Tuning an antibody Fv against ferredoxin

The target is ferredoxin: MSHENYQSIIETLHECMSTCNHCYDACLKEDNVKMMAQCIRLDRECADICAYLEQALGRGTPFVPELAQVCADICEACGTECKKHDHDHCQKCAEVCFKCAEECKKLAS

The starting design has a heavy and a light chain: VH: QVQLVQSGAEVVKPGASVKVSCKASGYTSTSYMFHWVRQAPGQGLEWIGSIGLEYGYKNYAQKFQGRATLTVDTSISTAYMELSRLRSDDTAVYYCTRLRITKDVMYLVWGKGTTVTVSS VL: DIVMTQTPLSLSVTPGQPASISCKSSQSLEDSNGETFLSWYLQKPGQSPQSLIYKVSNRVSGVPDRFSGSGSGTDFTLKISRVEAEDVGVYYCGQTLIVLRTFGSGTKVEIK

Numbering is sequential along each chain, and residues not marked heavy or light are the target's. The design sits over the H85–D86 loop and neighbouring helices. Heavy H35 hydrogen-bonds to D86, and light R101 forms a salt bridge with it. Heavy CDR-H2 lies along D88 to E95, while heavy CDR-H3 and light CDR-L1 meet M35.

All structures and outcomes here are computed predictions of the interface, not measurements. Each candidate is compared with the reference, the best design so far.

1. Heavy G52 grazes D88. Does binding get better or worse with G to M at position 52? Result: Much worse, the prediction says. No reliable pose emerges, suggesting there is no room for methionine.

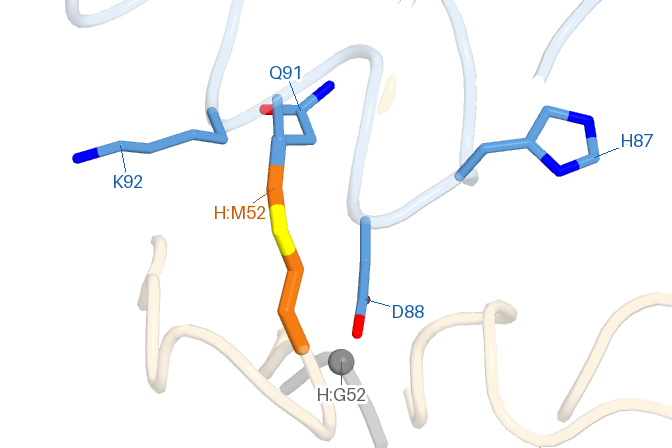
Heavy G to M at position 52 near target H87, D88, Q91 and K92, with the old side chain gray, the new orange and the target blue. Only one of the repeated predictions is pictured each time, with dashes for its possible hydrogen bonds; the text counts only contacts that most of the models share.

2. This candidate combines heavy S to N at position 29, heavy E to Y at 54 and light I to V at 98. The old residues, respectively, brush E30, hydrogen-bond through the backbone to D88, and skim K84. Would this mature affinity? Result: No, predicted affinity stays flat. Heavy N29 hydrogen-bonds to E30 and heavy Y54 adds packing against H22 and D88, yet the reference stands.

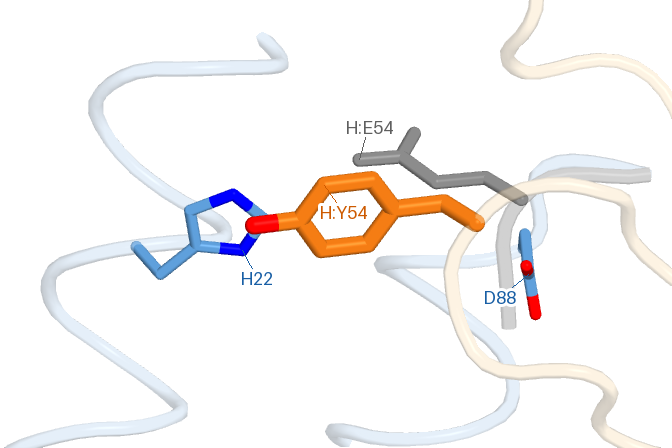
Heavy E to Y at position 54, with target H22 and D88.

3. Heavy Y55 hydrogen-bonds to H22 and rests on D88 and H89, heavy Y57 covers Q91 and E95, and heavy L99 touches D86. Are Y to K at position 55, Y to R at 57 and L to F at 99 a downgrade? Result: Yes, a large predicted downgrade, with no dependable pose. Lost aromatic packing or crowding at D86 could be responsible.

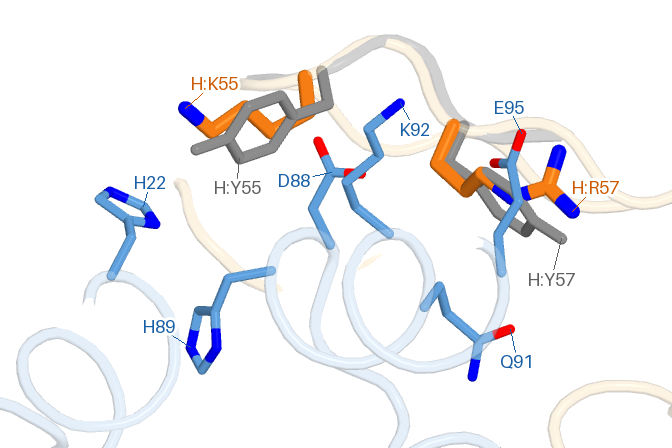
Heavy Y to K at position 55 and Y to R at 57, with target H22, D88, H89, Q91, K92 and E95.

4. Does heavy G to Q at position 52, beside D88, cost anything? Result: Yes, much of the predicted binding is lost. The pose is again uncertain, so a polar side chain seems no more welcome than a hydrophobic one.

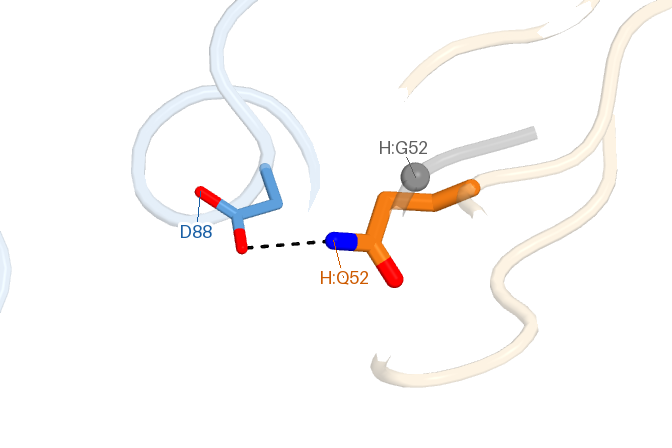
Heavy G to Q at position 52, with target D88.

5. Heavy G52 and heavy K103 lightly touch D88 and the D31–N32 loop, respectively. With G to Y at position 52 and K to H at 103, would the design lose grip? Result: Yes, its modelled grip loosens greatly, leaving no trustworthy pose. Bulk at heavy 52 is the likely cause, given the earlier candidates.

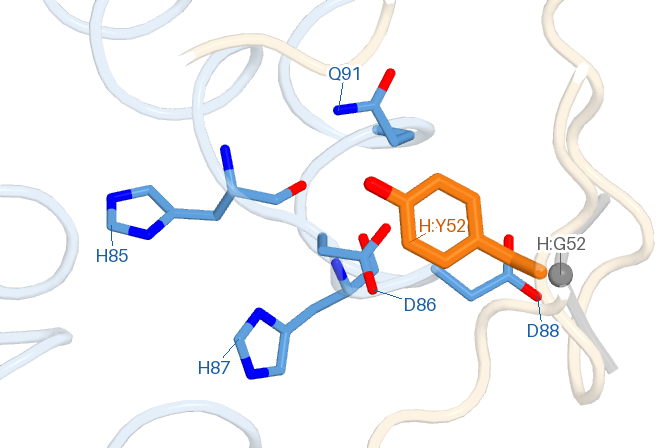
Heavy G to Y at position 52, overlaid on the reference pose, with target H85, D86, H87, D88 and Q91.

6. Light V60 and light T96 have no stable target contact. Do V to F at position 60 and T to I at 96 favour or disfavour binding? Result: They favour predicted binding, and the candidate becomes the reference. Neither new residue holds a target contact, but light F37 now meets M35, heavy S31 hydrogen-bonds to H87, and heavy Y32 switches from E30 to D31. The effect is probably indirect, and neither substitution can be credited alone.

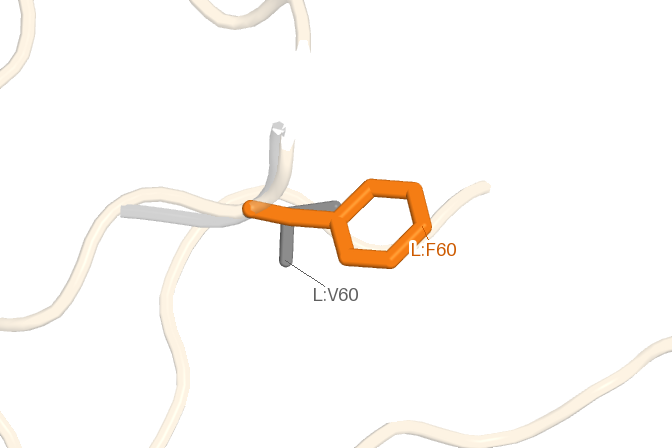
Light V to F at position 60, with no target residue close enough to draw.

7. Heavy Y57 lies against Q91 and E95. Is binding better or worse with Y to I at position 57? Result: Better, most likely, and the substitution is kept. Isoleucine packs against Q91 and K92; a compact hydrophobic group may fit their aliphatic stems better than a ring.

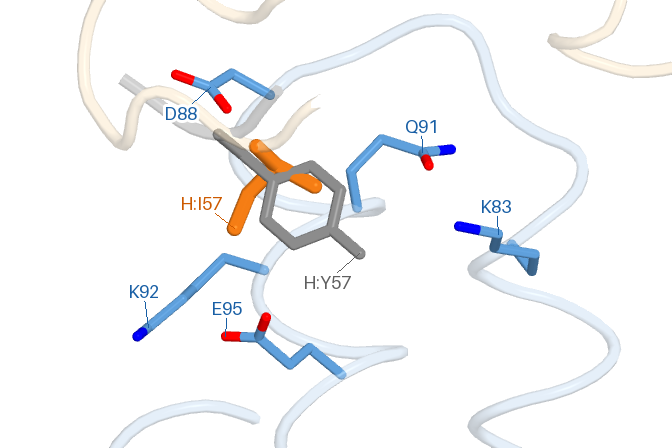
Heavy Y to I at position 57, with target K83, D88, Q91, K92 and E95.

8. Light F37 rests on M35, and light L97 skims K84. Would F to L at position 37 with L to F at 97 mature affinity? Result: No, computed affinity is about level, so the reference stays. Light F97 gains packing on K84 while light L37 lets go of M35, perhaps an even trade.

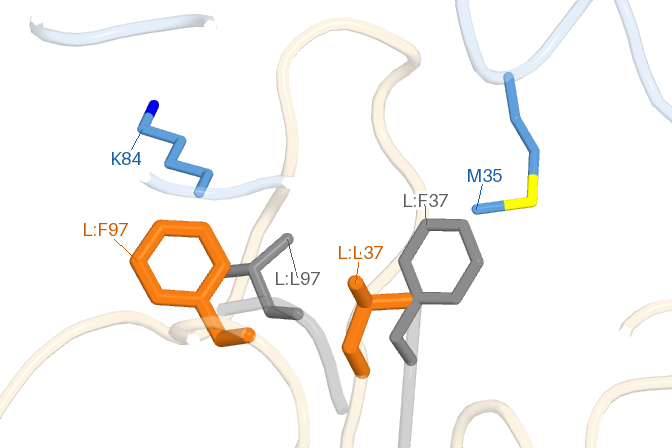
Light F to L at position 37 and L to F at 97, with target M35 and K84.

9. Heavy Y32 hydrogen-bonds to D31 and leans on H87. Is Y to N at position 32 a downgrade? Result: No, a lateral move in the prediction, and it is not adopted here. Asparagine hydrogen-bonds to the side chain and backbone of D86, apparently offsetting the lost tyrosine contacts.

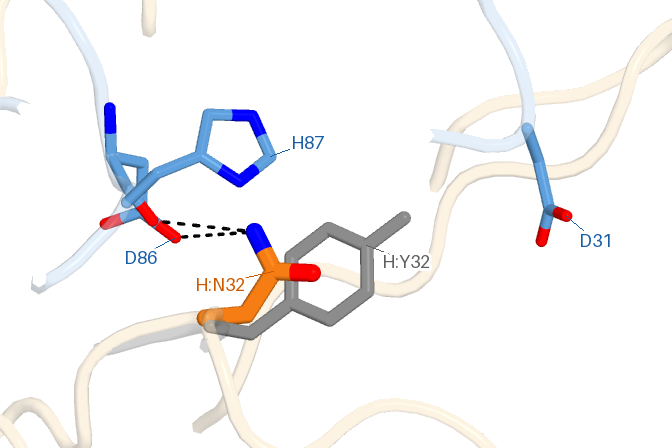
Heavy Y to N at position 32, with target D31, D86 and H87.

10. Heavy Y55 hydrogen-bonds to H22 and lies across D88, H89 and K92. Does Y to L at position 55 cost anything? Result: Yes, predicted binding drops. Leucine keeps the backbone bond to D88 but loses H22 and H89, which probably need tyrosine's hydroxyl and ring.

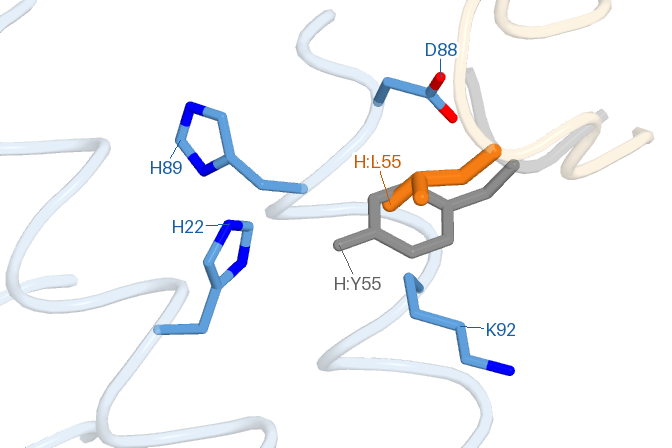
Heavy Y to L at position 55, with target H22, D88, H89 and K92.

11. Heavy L99 presses against D86, and light R101 pairs with its charge. Would heavy L to D at position 99 with light R to K at 101 loosen the grip? Result: Yes, the modelled grip loosens sharply. Lysine preserves the salt bridge, but heavy D99 puts a negative charge beside D86, making repulsion the likelier culprit.

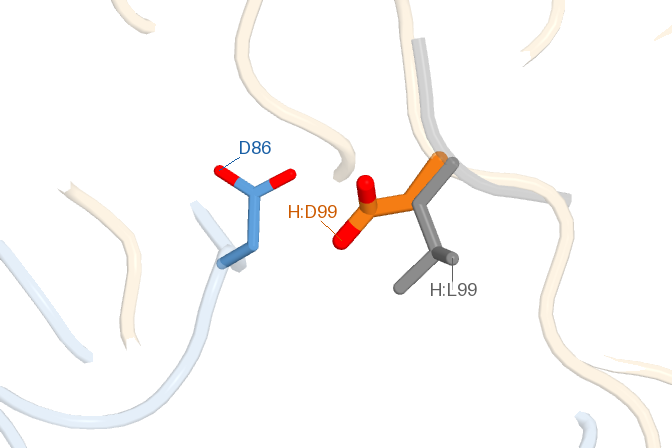
Heavy L to D at position 99, with target D86.

12. Heavy Y55 spans H22, D88, H89 and K92. Does Y to R at position 55 favour or disfavour binding? Result: It disfavours predicted binding. Like leucine, arginine loses H22 and H89, and its positive charge near K92 may add to the penalty.

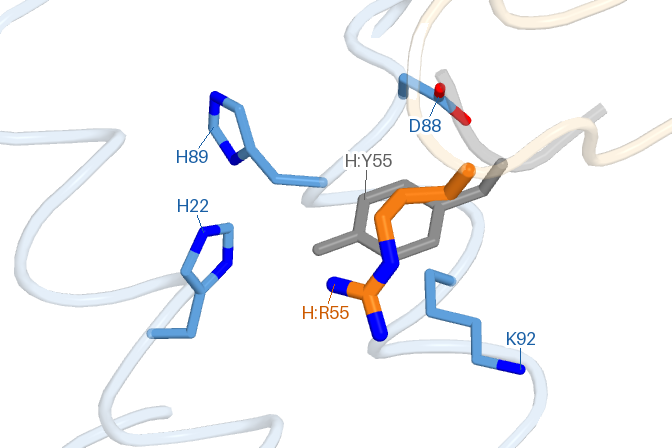
Heavy Y to R at position 55, with target H22, D88, H89 and K92.

13. Light D31 has no lasting target contact. Is binding better or worse with D to P at position 31? Result: Worse, most likely. Proline makes no lasting contact either, but nearby light N33 loses its bond to the K34 backbone, so the rigid residue may distort the loop.

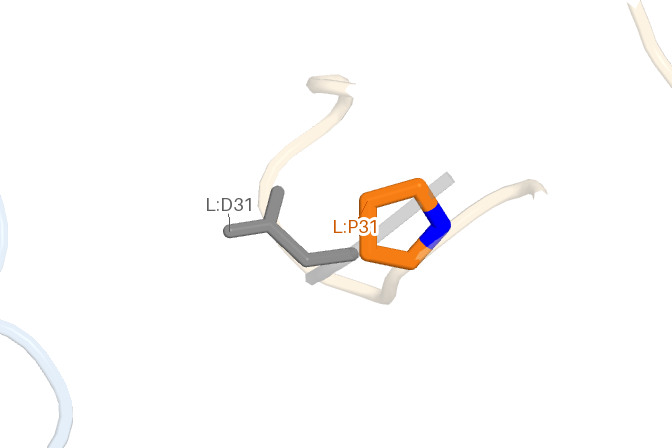
Light D to P at position 31, with the old binder overlaid on the new pose and no target residue close enough to draw.

14. Heavy Y32 touches D31 and H87, heavy K58 has no regular contact, and heavy M106 lies on M35. Would Y to N at position 32, K to P at 58 and M to I at 106 mature affinity? Result: Yes, predicted affinity improves, and all are carried forward. Heavy N32 bonds to D86, heavy P58 stays clear of the target, and heavy I106 only brushes M35, which heavy I101 now covers. Asparagine alone was neutral, so the gain presumably needs one or both of the other substitutions.

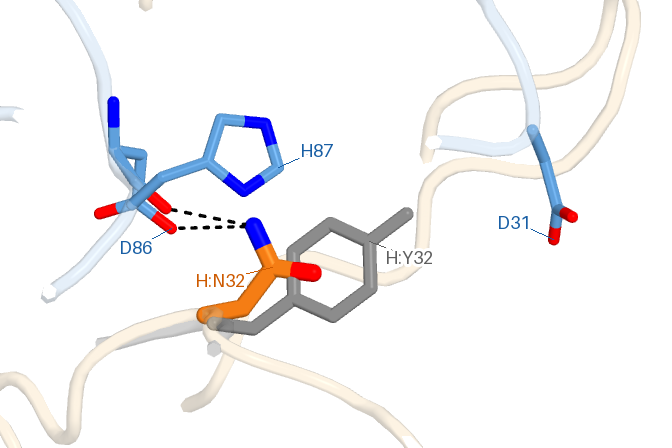
Heavy Y to N at position 32, with target D31, D86 and H87.

15. Heavy S31 hydrogen-bonds to E30 and H87, and light L97 grazes K84. Is heavy S to T at position 31 with light L to D at 97 a downgrade? Result: Yes, a predicted downgrade. Threonine keeps those bonds but shifts its packing from H87 to H89, while light D97 meets M35. The contacts offer no clear explanation.

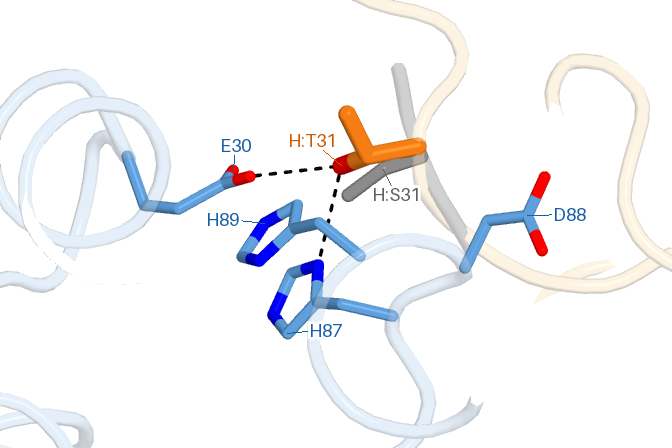
Heavy S to T at position 31, with target E30, H87, D88 and H89.

16. Heavy S31 bonds to E30 and H87, heavy Y55 to H22, and light L97 skims K84. Do heavy S to E at position 31, heavy Y to A at 55 and light L to I at 97 cost anything? Result: Yes, computed binding falls. Glutamate gives up serine's side-chain bonds and brings like charge near E30, while alanine loses H22 and H89. Either could explain it; light I97 still just skims K84.

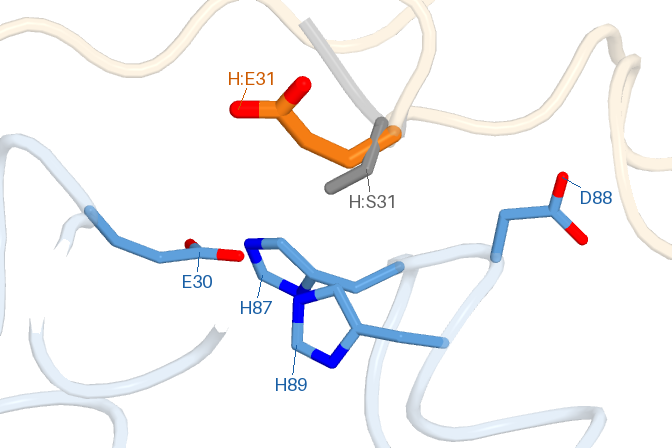
Heavy S to E at position 31, with target E30, H87, D88 and H89.

17. Heavy S31 hydrogen-bonds to E30 and H87, heavy N32 to D86, and heavy Y55 to H22. Would S to G at position 31, N to S at 32 and Y to F at 55 loosen the grip? Result: Yes, the predicted grip weakens. Phenylalanine preserves the ring's packing, but all those side-chain hydrogen bonds disappear, plausibly a shared cost.

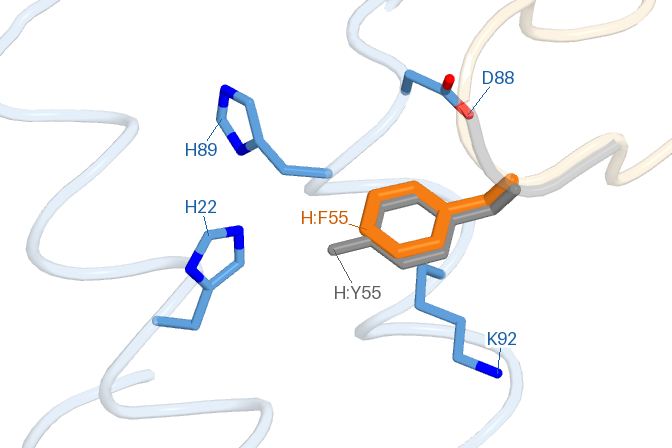
Heavy Y to F at position 55, with target H22, D88, H89 and K92.

The best design is candidate 14: VH: QVQLVQSGAEVVKPGASVKVSCKASGYTSTSNMFHWVRQAPGQGLEWIGSIGLEYGIPNYAQKFQGRATLTVDTSISTAYMELSRLRSDDTAVYYCTRLRITKDVIYLVWGKGTTVTVSS VL: DIVMTQTPLSLSVTPGQPASISCKSSQSLEDSNGETFLSWYLQKPGQSPQSLIYKVSNRFSGVPDRFSGSGSGTDFTLKISRVEAEDVGVYYCGQILIVLRTFGSGTKVEIK

It carries heavy N32, I57, P58 and I106, and light F60 and I96. It is predicted to bind far better than the start, with moderate confidence in the interface.

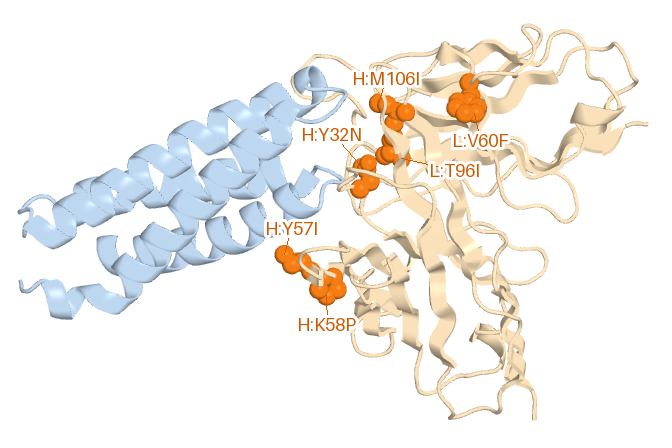
The final complex, with the target pale blue, the binder pale orange and side chains that differ from the start as orange spheres.

The predictions favour surrounding D86 with hydrogen-bond donors and positive charge: heavy H35, light R101 and heavy N32, though tyrosine at heavy 32 does about as well when compared alone. Heavy L99 packs alongside, and the backbones of heavy 31 and 53–55 hold D88. The models prefer glycine at heavy 52, tyrosine at heavy 55 for H22 and H89, and compact isoleucine at heavy 57 against K92. Serine at heavy 31 appears to suit E30 and H87, while hydrophobic heavy I101 and light F37 cover M35.

They argue against bulk at heavy 52 and proline at light 31, and more tentatively against acids beside D86 or E30 and positive charge beside K92.